# Editing a minibinder against a DUF3830 family protein

The target was a DUF3830 family protein from Deinococcaceae.

Target sequence: MLLTFRFGDEVLRADLDPANAPRTCEALTGALVEPVRIRVKHAMFTGPEMSMQLPHDRYAHLLEVPQEAATILPQPGQVLFTPLPAYVWPGARTPILDLGLYYGPHARTFFPVGWLPGNAFARVRPEDFEAMRRIGAGLLDTGARDVELTVQGR

Starting binder: SKSKNMTKEEIENALLKIANKIDEGITSEELRKVIKELLGDAITEEKVDELVDALMELQEIRQNDDPLDIDLMMRIFRIMKEIIEKN

Co-folded model of the target and the binder:
Amino acid sequence: MLLTFRFGDEVLRADLDPANAPRTCEALTGALVEPVRIRVKHAMFTGPEMSMQLPHDRYAHLLEVPQEAATILPQPGQVLFTPLPAYVWPGARTPILDLGLYYGPHARTFFPVGWLPGNAFARVRPEDFEAMRRIGAGLLDTGARDVELTVQGR
Amino acid sequence: SKSKNMTKEEIENALLKIANKIDEGITSEELRKVIKELLGDAITEEKVDELVDALMELQEIRQNDDPLDIDLMMRIFRIMKEIIEKN
Repeated sequence: MLLTFRFGDEVLRADLDPANAPRTCEALTGALVEPVRIRVKHAMFTGPEMSMQLPHDRYAHLLEVPQEAATILPQPGQVLFTPLPAYVWPGARTPILDLGLYYGPHARTFFPVGWLPGNAFARVRPEDFEAMRRIGAGLLDTGARDVELTVQGR
Repeated sequence: SKSKNMTKEEIENALLKIANKIDEGITSEELRKVIKELLGDAITEEKVDELVDALMELQEIRQNDDPLDIDLMMRIFRIMKEIIEKN
């Protein structure tokens, strides 16, 4: 089963890892029944991360996904899901449903309240790594972009 | 310059770009120059001073592998929020 990230004409393909993150994979595949268009930004402090947030009103049930395969030291190509309740820190007025695609080395899951582990539930295919690195680093120049998320191979 | 007409999204993107400069190892003079180039009139001199001081503290923490300073991080986010909301 595949989670795809479409950036215009380019697609990054991530294979889901239900063996290590079964509840995360089940919840996300069940929630993403149709293509979802959201914004992607470069992370501010975690390093080489493309950060995406699922709409918290539509996907609030994903807050119940427990930690599994959780890491604070994501590796290149890993996709992490980090559900956080509202007010996890002052000024976080809404829940956060973070999808982090880590495109390079030396990332740390650095949040305002500390290193919060994320569920490593998918990995970008090695064939897509060059495009992944270019798109990720390019966000520092373009700013936020649209991305379309699609679950394939159900 | 052209920063007076910056959208909220453009200011956020500029702040994101500025914050990522500390991973490259930057002097306070260079950081101040980058802030003024990217934000221009969207930021006051007082906020430039506050942002430079906070980001230079964060750079030093990262370079020395010092423990995370949550109070510093909250100060940085407050400064950035104030910059965004003044425009």

Structures and outcomes alike came from computer prediction, not laboratory measurement.

## Helix 1 and the contacts around target F45

Mutant 1 changed binder N to I at position 20 and L to Y at position 68. N20 had hydrogen-bonded to the backbone of target A43 and touched target L140, while L68 lay against target F110 and G114. Predicted binding was weaker than for the starting design, which was kept. The mutant could not be placed reliably, though isoleucine's side chain cannot supply that hydrogen bond.

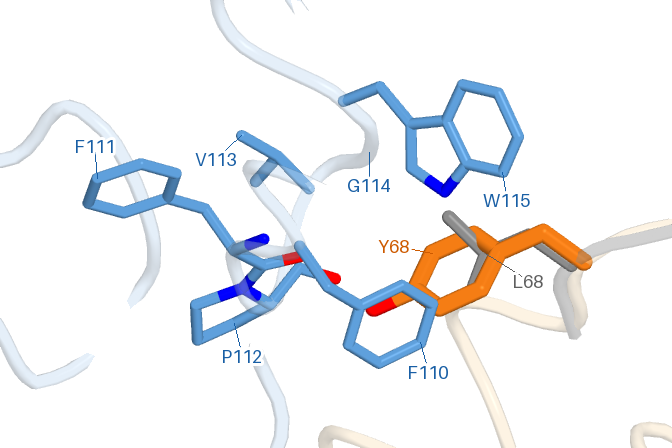
L to Y at position 68, overlaid on the earlier pose near target F110 and G114, with the old side chain gray, the new one orange and target residues blue. The close-ups each come from a single predicted structure, whose polar contacts are dashed; some don't hold up in repeat predictions, and the text doesn't count them.

Mutant 2 changed N to H at position 13 and R to K at position 62. N13 had touched target G143, and R62, on helix 3, had rested on target F45 and hydrogen-bonded to its backbone. The pair ranked far better, and both edits were carried forward. H13 hydrogen-bonded to the backbone of target L140 and touched target D141 and G143. K62 kept the backbone bond and leaned on target W115. Binder D65 gained a salt bridge to target R108, while binder E9 and E12 lost theirs to target R39 and K41. Histidine may suit the exposed backbone at the end of the target helix, but neither edit was tested alone.

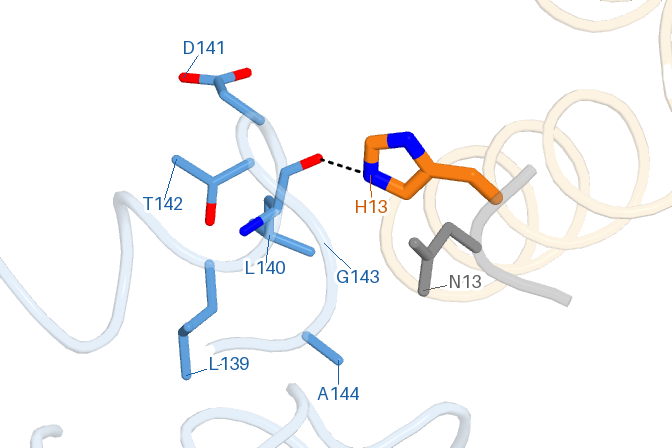
N to H at position 13, beside target L140, D141 and G143.

In mutant 3, N to D at position 20 altered the hydrogen-bond partner of target A43, and L to F at position 55 enlarged a residue that had grazed target F45. It was a far poorer predicted binder than the best design so far. No dependable pose emerged. Aspartate lacks asparagine's hydrogen-bond donor, and phenylalanine may have crowded its neighbors.

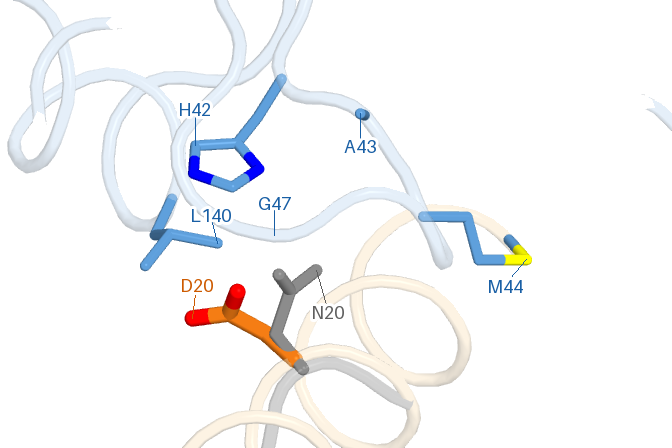
N to D at position 20, overlaid on the earlier pose near target A43 and L140.

Mutant 4 combined L to A at position 16 with M to F at position 73. L16 had rested against target H42, and M73, on helix 4, against target F45 and F110. It ranked worse. A16 only skimmed the target, and although F73 added target P112, binder F77 lost its contacts with target F45 and P112. The alanine probably left a gap, and the new ring may have displaced F77.

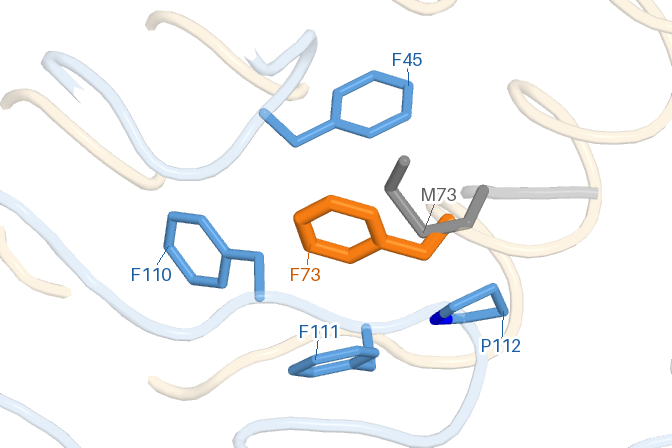
M to F at position 73, among target F45, F110 and P112.

Mutant 5 changed D to L at position 23, which had brushed target G47, and L to I at position 58, which had lain against target F45. Predicted binding was about the same, and neither edit was kept. L23 made only glancing contacts, I58 still met target F45, and binder I22 and L55 closed in on that ring. Its hydrophobic surroundings seemed to be preserved.

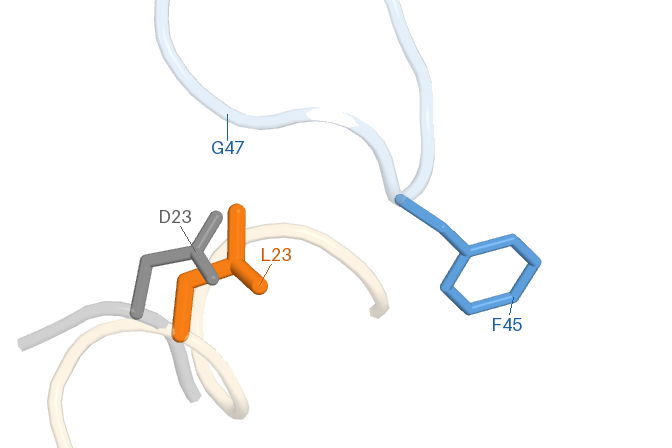
D to L at position 23, near target F45 and G47.

Mutant 6 carried H to M at position 13 and L to V at position 55. H13 had bonded to the backbone of target L140, and L55 had just reached target F45. The edits were predicted to be very damaging. M13 touched target L140 and G143 without a hydrogen bond, and V55 had no lasting target contact. Losing the polar anchor was a plausible cause, though the shorter valine may have contributed.

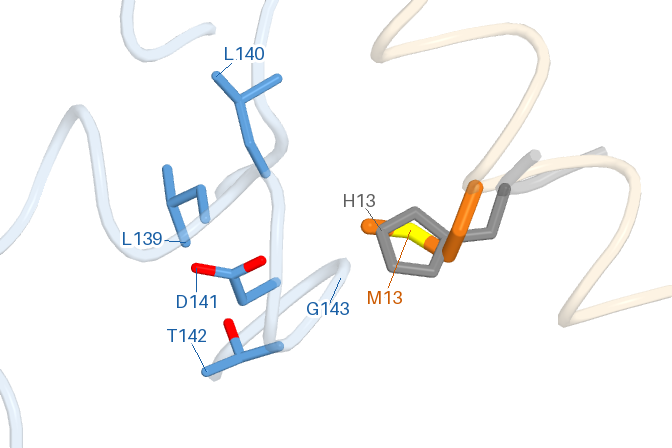
H to M at position 13, beside target L140 and G143.

## The binder loop and its flanking helices

Mutant 7 changed L to S at position 68 and I to R at position 76. L68 had covered target F110, G114 and W115, and I76 had met target F45. Predicted binding was far weaker. The binder's placement was uncertain, but both edits put polar groups where hydrophobic side chains had faced aromatic rings, probably a poor match.

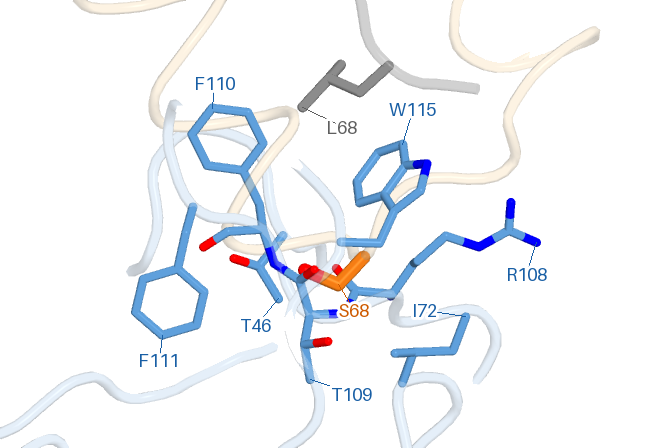
L to S at position 68, overlaid on the earlier pose near target F110 and W115.

Mutant 8 paired N to A at position 20 with I to F at position 70. N20 had bonded to target A43, and I70 had sat against target V113. This design ranked far worse. Its pose was too uncertain to explain why, although alanine necessarily gave up the side-chain hydrogen bond.

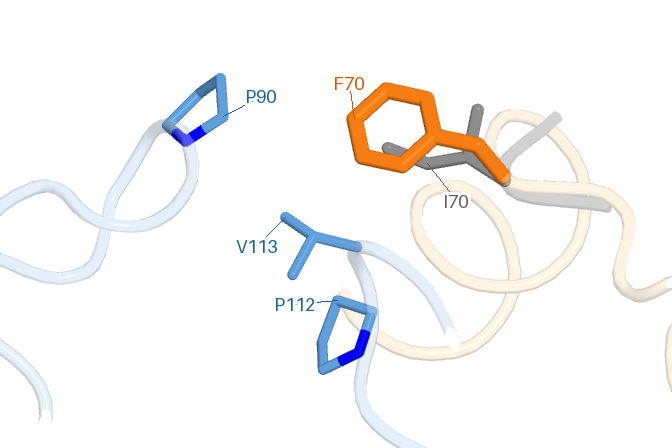
I to F at position 70, near target P90, P112 and V113.

In mutant 9, L to R at position 58 replaced a contact with target F45, and P to Q at position 67 replaced a loop residue that had grazed target W115. The result was a far poorer predicted binder. R58 hydrogen-bonded to the backbone of target F45, Q67 made no consistent contact, and binder A19 came away from target M44 and F45. The new bond apparently could not offset lost hydrophobic contact or a possibly looser loop.

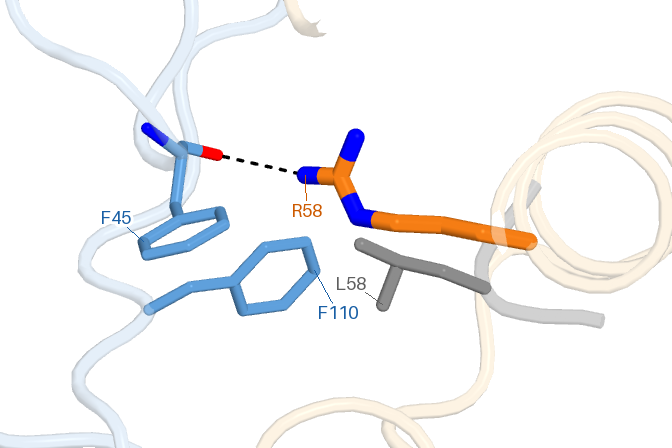
L to R at position 58, beside target F45 and F110.

## Around target A43, M44 and G47

Mutant 10 changed L to M at position 15 and D to E at position 23. The old residues had lightly touched target M44 and G47, respectively. Predicted binding was much weaker. M15 settled against target M44, but E23 had no stable contact, and binder N20 lost both its bond to target A43 and its contact with target L140. Helix 1 may have been nudged out of its seat.

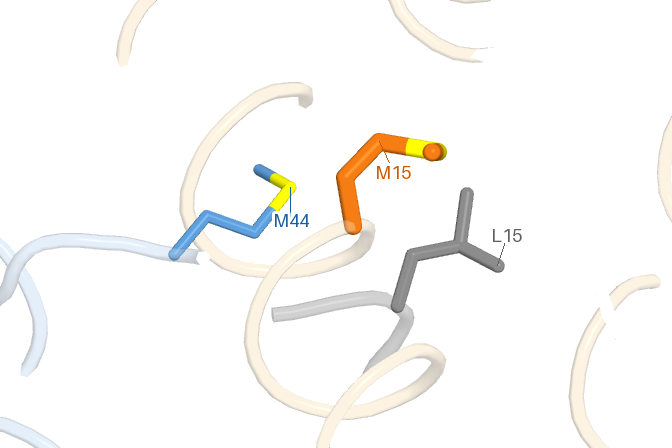
L to M at position 15, next to target M44.

Mutant 11 combined K to Y at position 17 with M to I at position 80. K17 had skimmed target L140 and D141, while M80 had rested on target M44. It ranked far worse. With no trustworthy pose, the contacts offered no explanation.

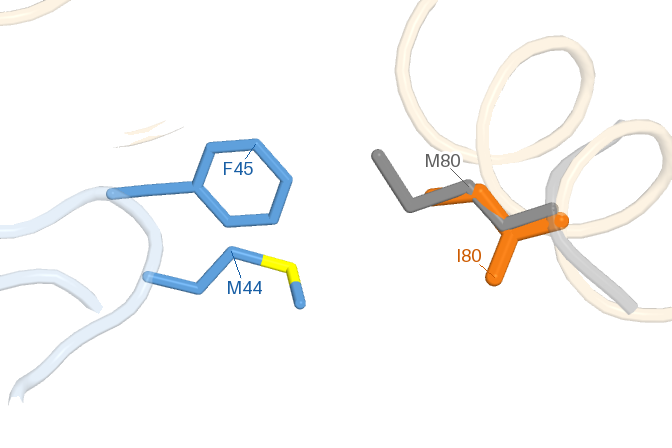
M to I at position 80, overlaid on the earlier pose near target M44 and F45.

Mutant 12 changed N to S at position 20, the partner of target A43, and L to I at position 68, which had covered target F110, G114 and W115. The combination was predicted to be severely damaging. The binder shifted, S20 lost steady contact, and I68 kept only target F110. Serine may have been too short, and isoleucine's branch near the backbone may have fitted the loop poorly.

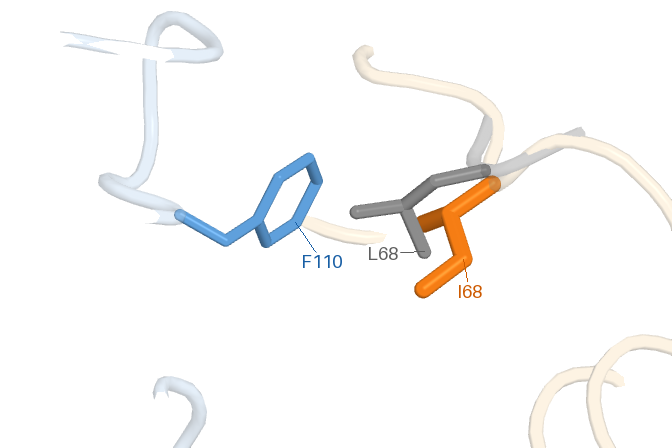
L to I at position 68, beside target F110, with the old binder overlaid on the new pose.

Mutant 13 introduced N to F at position 20 and D to F at position 23. N20 had engaged target A43 and L140, and D23 had brushed target G47. Predicted binding was far weaker. F20 lay against target H42, G47 and L140, and F23 against target G47, P48 and H106. The broader coverage apparently did not make up for the missing backbone bond.

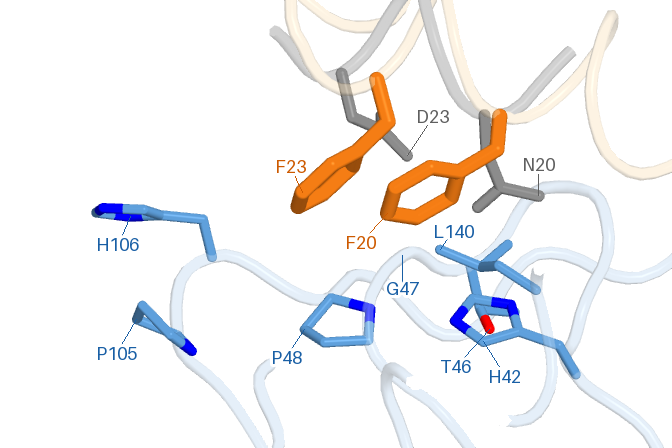
N to F at position 20 and D to F at position 23, among target H42, G47, P48, H106 and L140.

## The target loop from F110 to W115

Mutant 14 changed D to E at position 23 and L to P at position 68. D23 had grazed target G47, and L68 had lain on target F110, G114 and W115. It was a far better predicted binder and became the best design so far, with both edits retained. E23 sat against target G47, and P68 added target F111 to leucine's contacts. Binder L58 and K62 now met target F110, and binder D65 met target W115. Proline may have held the binder loop in a shape suited to this aromatic patch, though glutamate could have shared the credit.

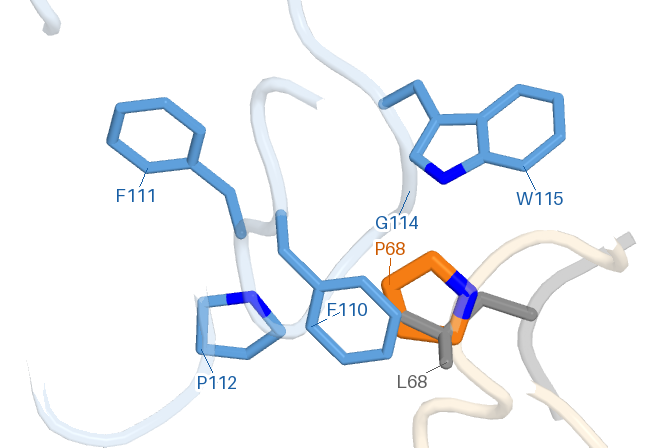
L to P at position 68, beside target F110, F111, G114 and W115.

Mutant 15 carried I to L at position 70 and F to L at position 77. I70 had touched target P112 and V113, and F77 had touched target F45 and P112. The edits were predicted to be tolerated, with little change in rank, and were not kept. L70 retained target P112 and L77 retained target F45, so leucine seemed to provide enough hydrophobic contact at both sites.

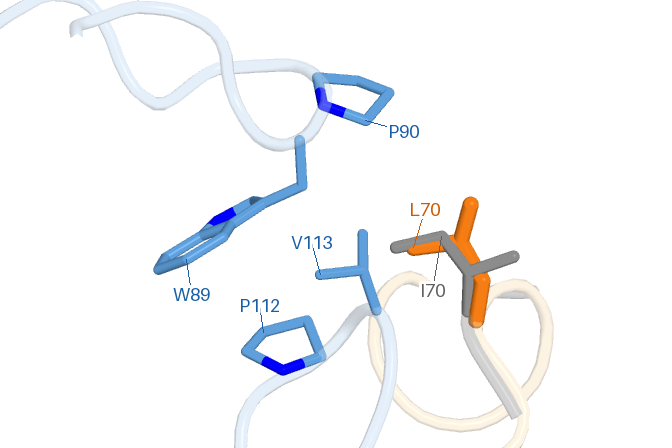
I to L at position 70, near target P112 and V113.

Mutant 16 changed S to A at position 28 and P to L at position 68. S28, on helix 2, had made no regular target contact, while P68 had met target F110, F111, G114 and W115. It ranked far worse. L68 missed target F111, and binder L58 and K62 came away from target F110. Because E23 remained, this pointed to proline as the main source of the earlier gain, although an indirect effect of A28 could not be excluded.

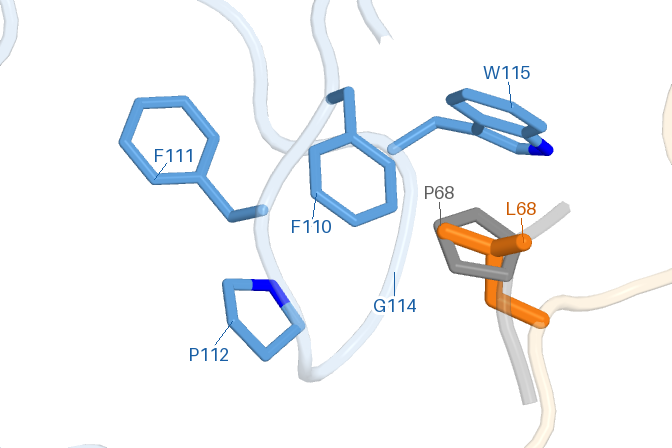
P to L at position 68, beside target F110, F111 and W115.

## The whole interface

The best design overall was mutant 14, which ranked far better than the start and had a confidently predicted interface. It carried N to H at position 13, D to E at position 23, R to K at position 62 and L to P at position 68.

Final binder: SKSKNMTKEEIEHALLKIANKIEEGITSEELRKVIKELLGDAITEEKVDELVDALMELQEIKQNDDPPDIDLMMRIFRIMKEIIEKN

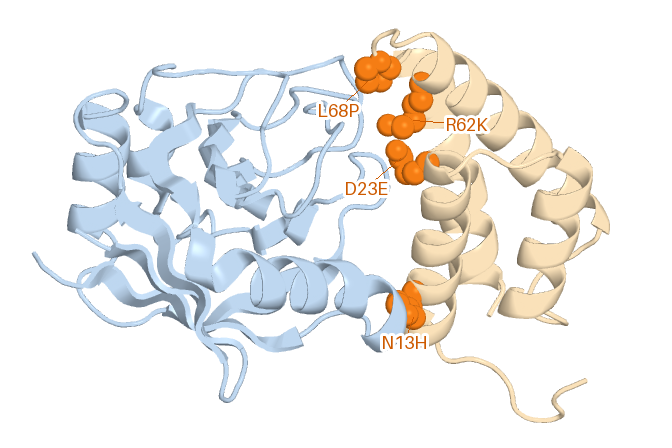
The final complex, with the target pale blue, the binder pale orange and side chains that differ from the start as orange spheres.

The predictions favored a binder with polar side chains that hydrogen-bonded to the target backbone: binder H13 to target L140, N20 to target A43, and K62 to target F45. Every mutant that replaced N20 ranked lower, though each carried a second edit. In the binder loop, they favored proline at position 68 against the target's aromatic patch, with binder D65 paired to target R108.

Around target M44, F45, F110 and P112, the favored design placed hydrophobic side chains at binder positions 16, 19, 58, 70, 73, 76, 77 and 80. Modest hydrophobic swaps were tolerated at 58, 70 and 77. The predictions argued against charges at 58 or 76, shrinking residue 16, and trading backbone bonds for bulk, though always on the evidence of paired edits. Salt bridges to target R39 and K41 appeared dispensable.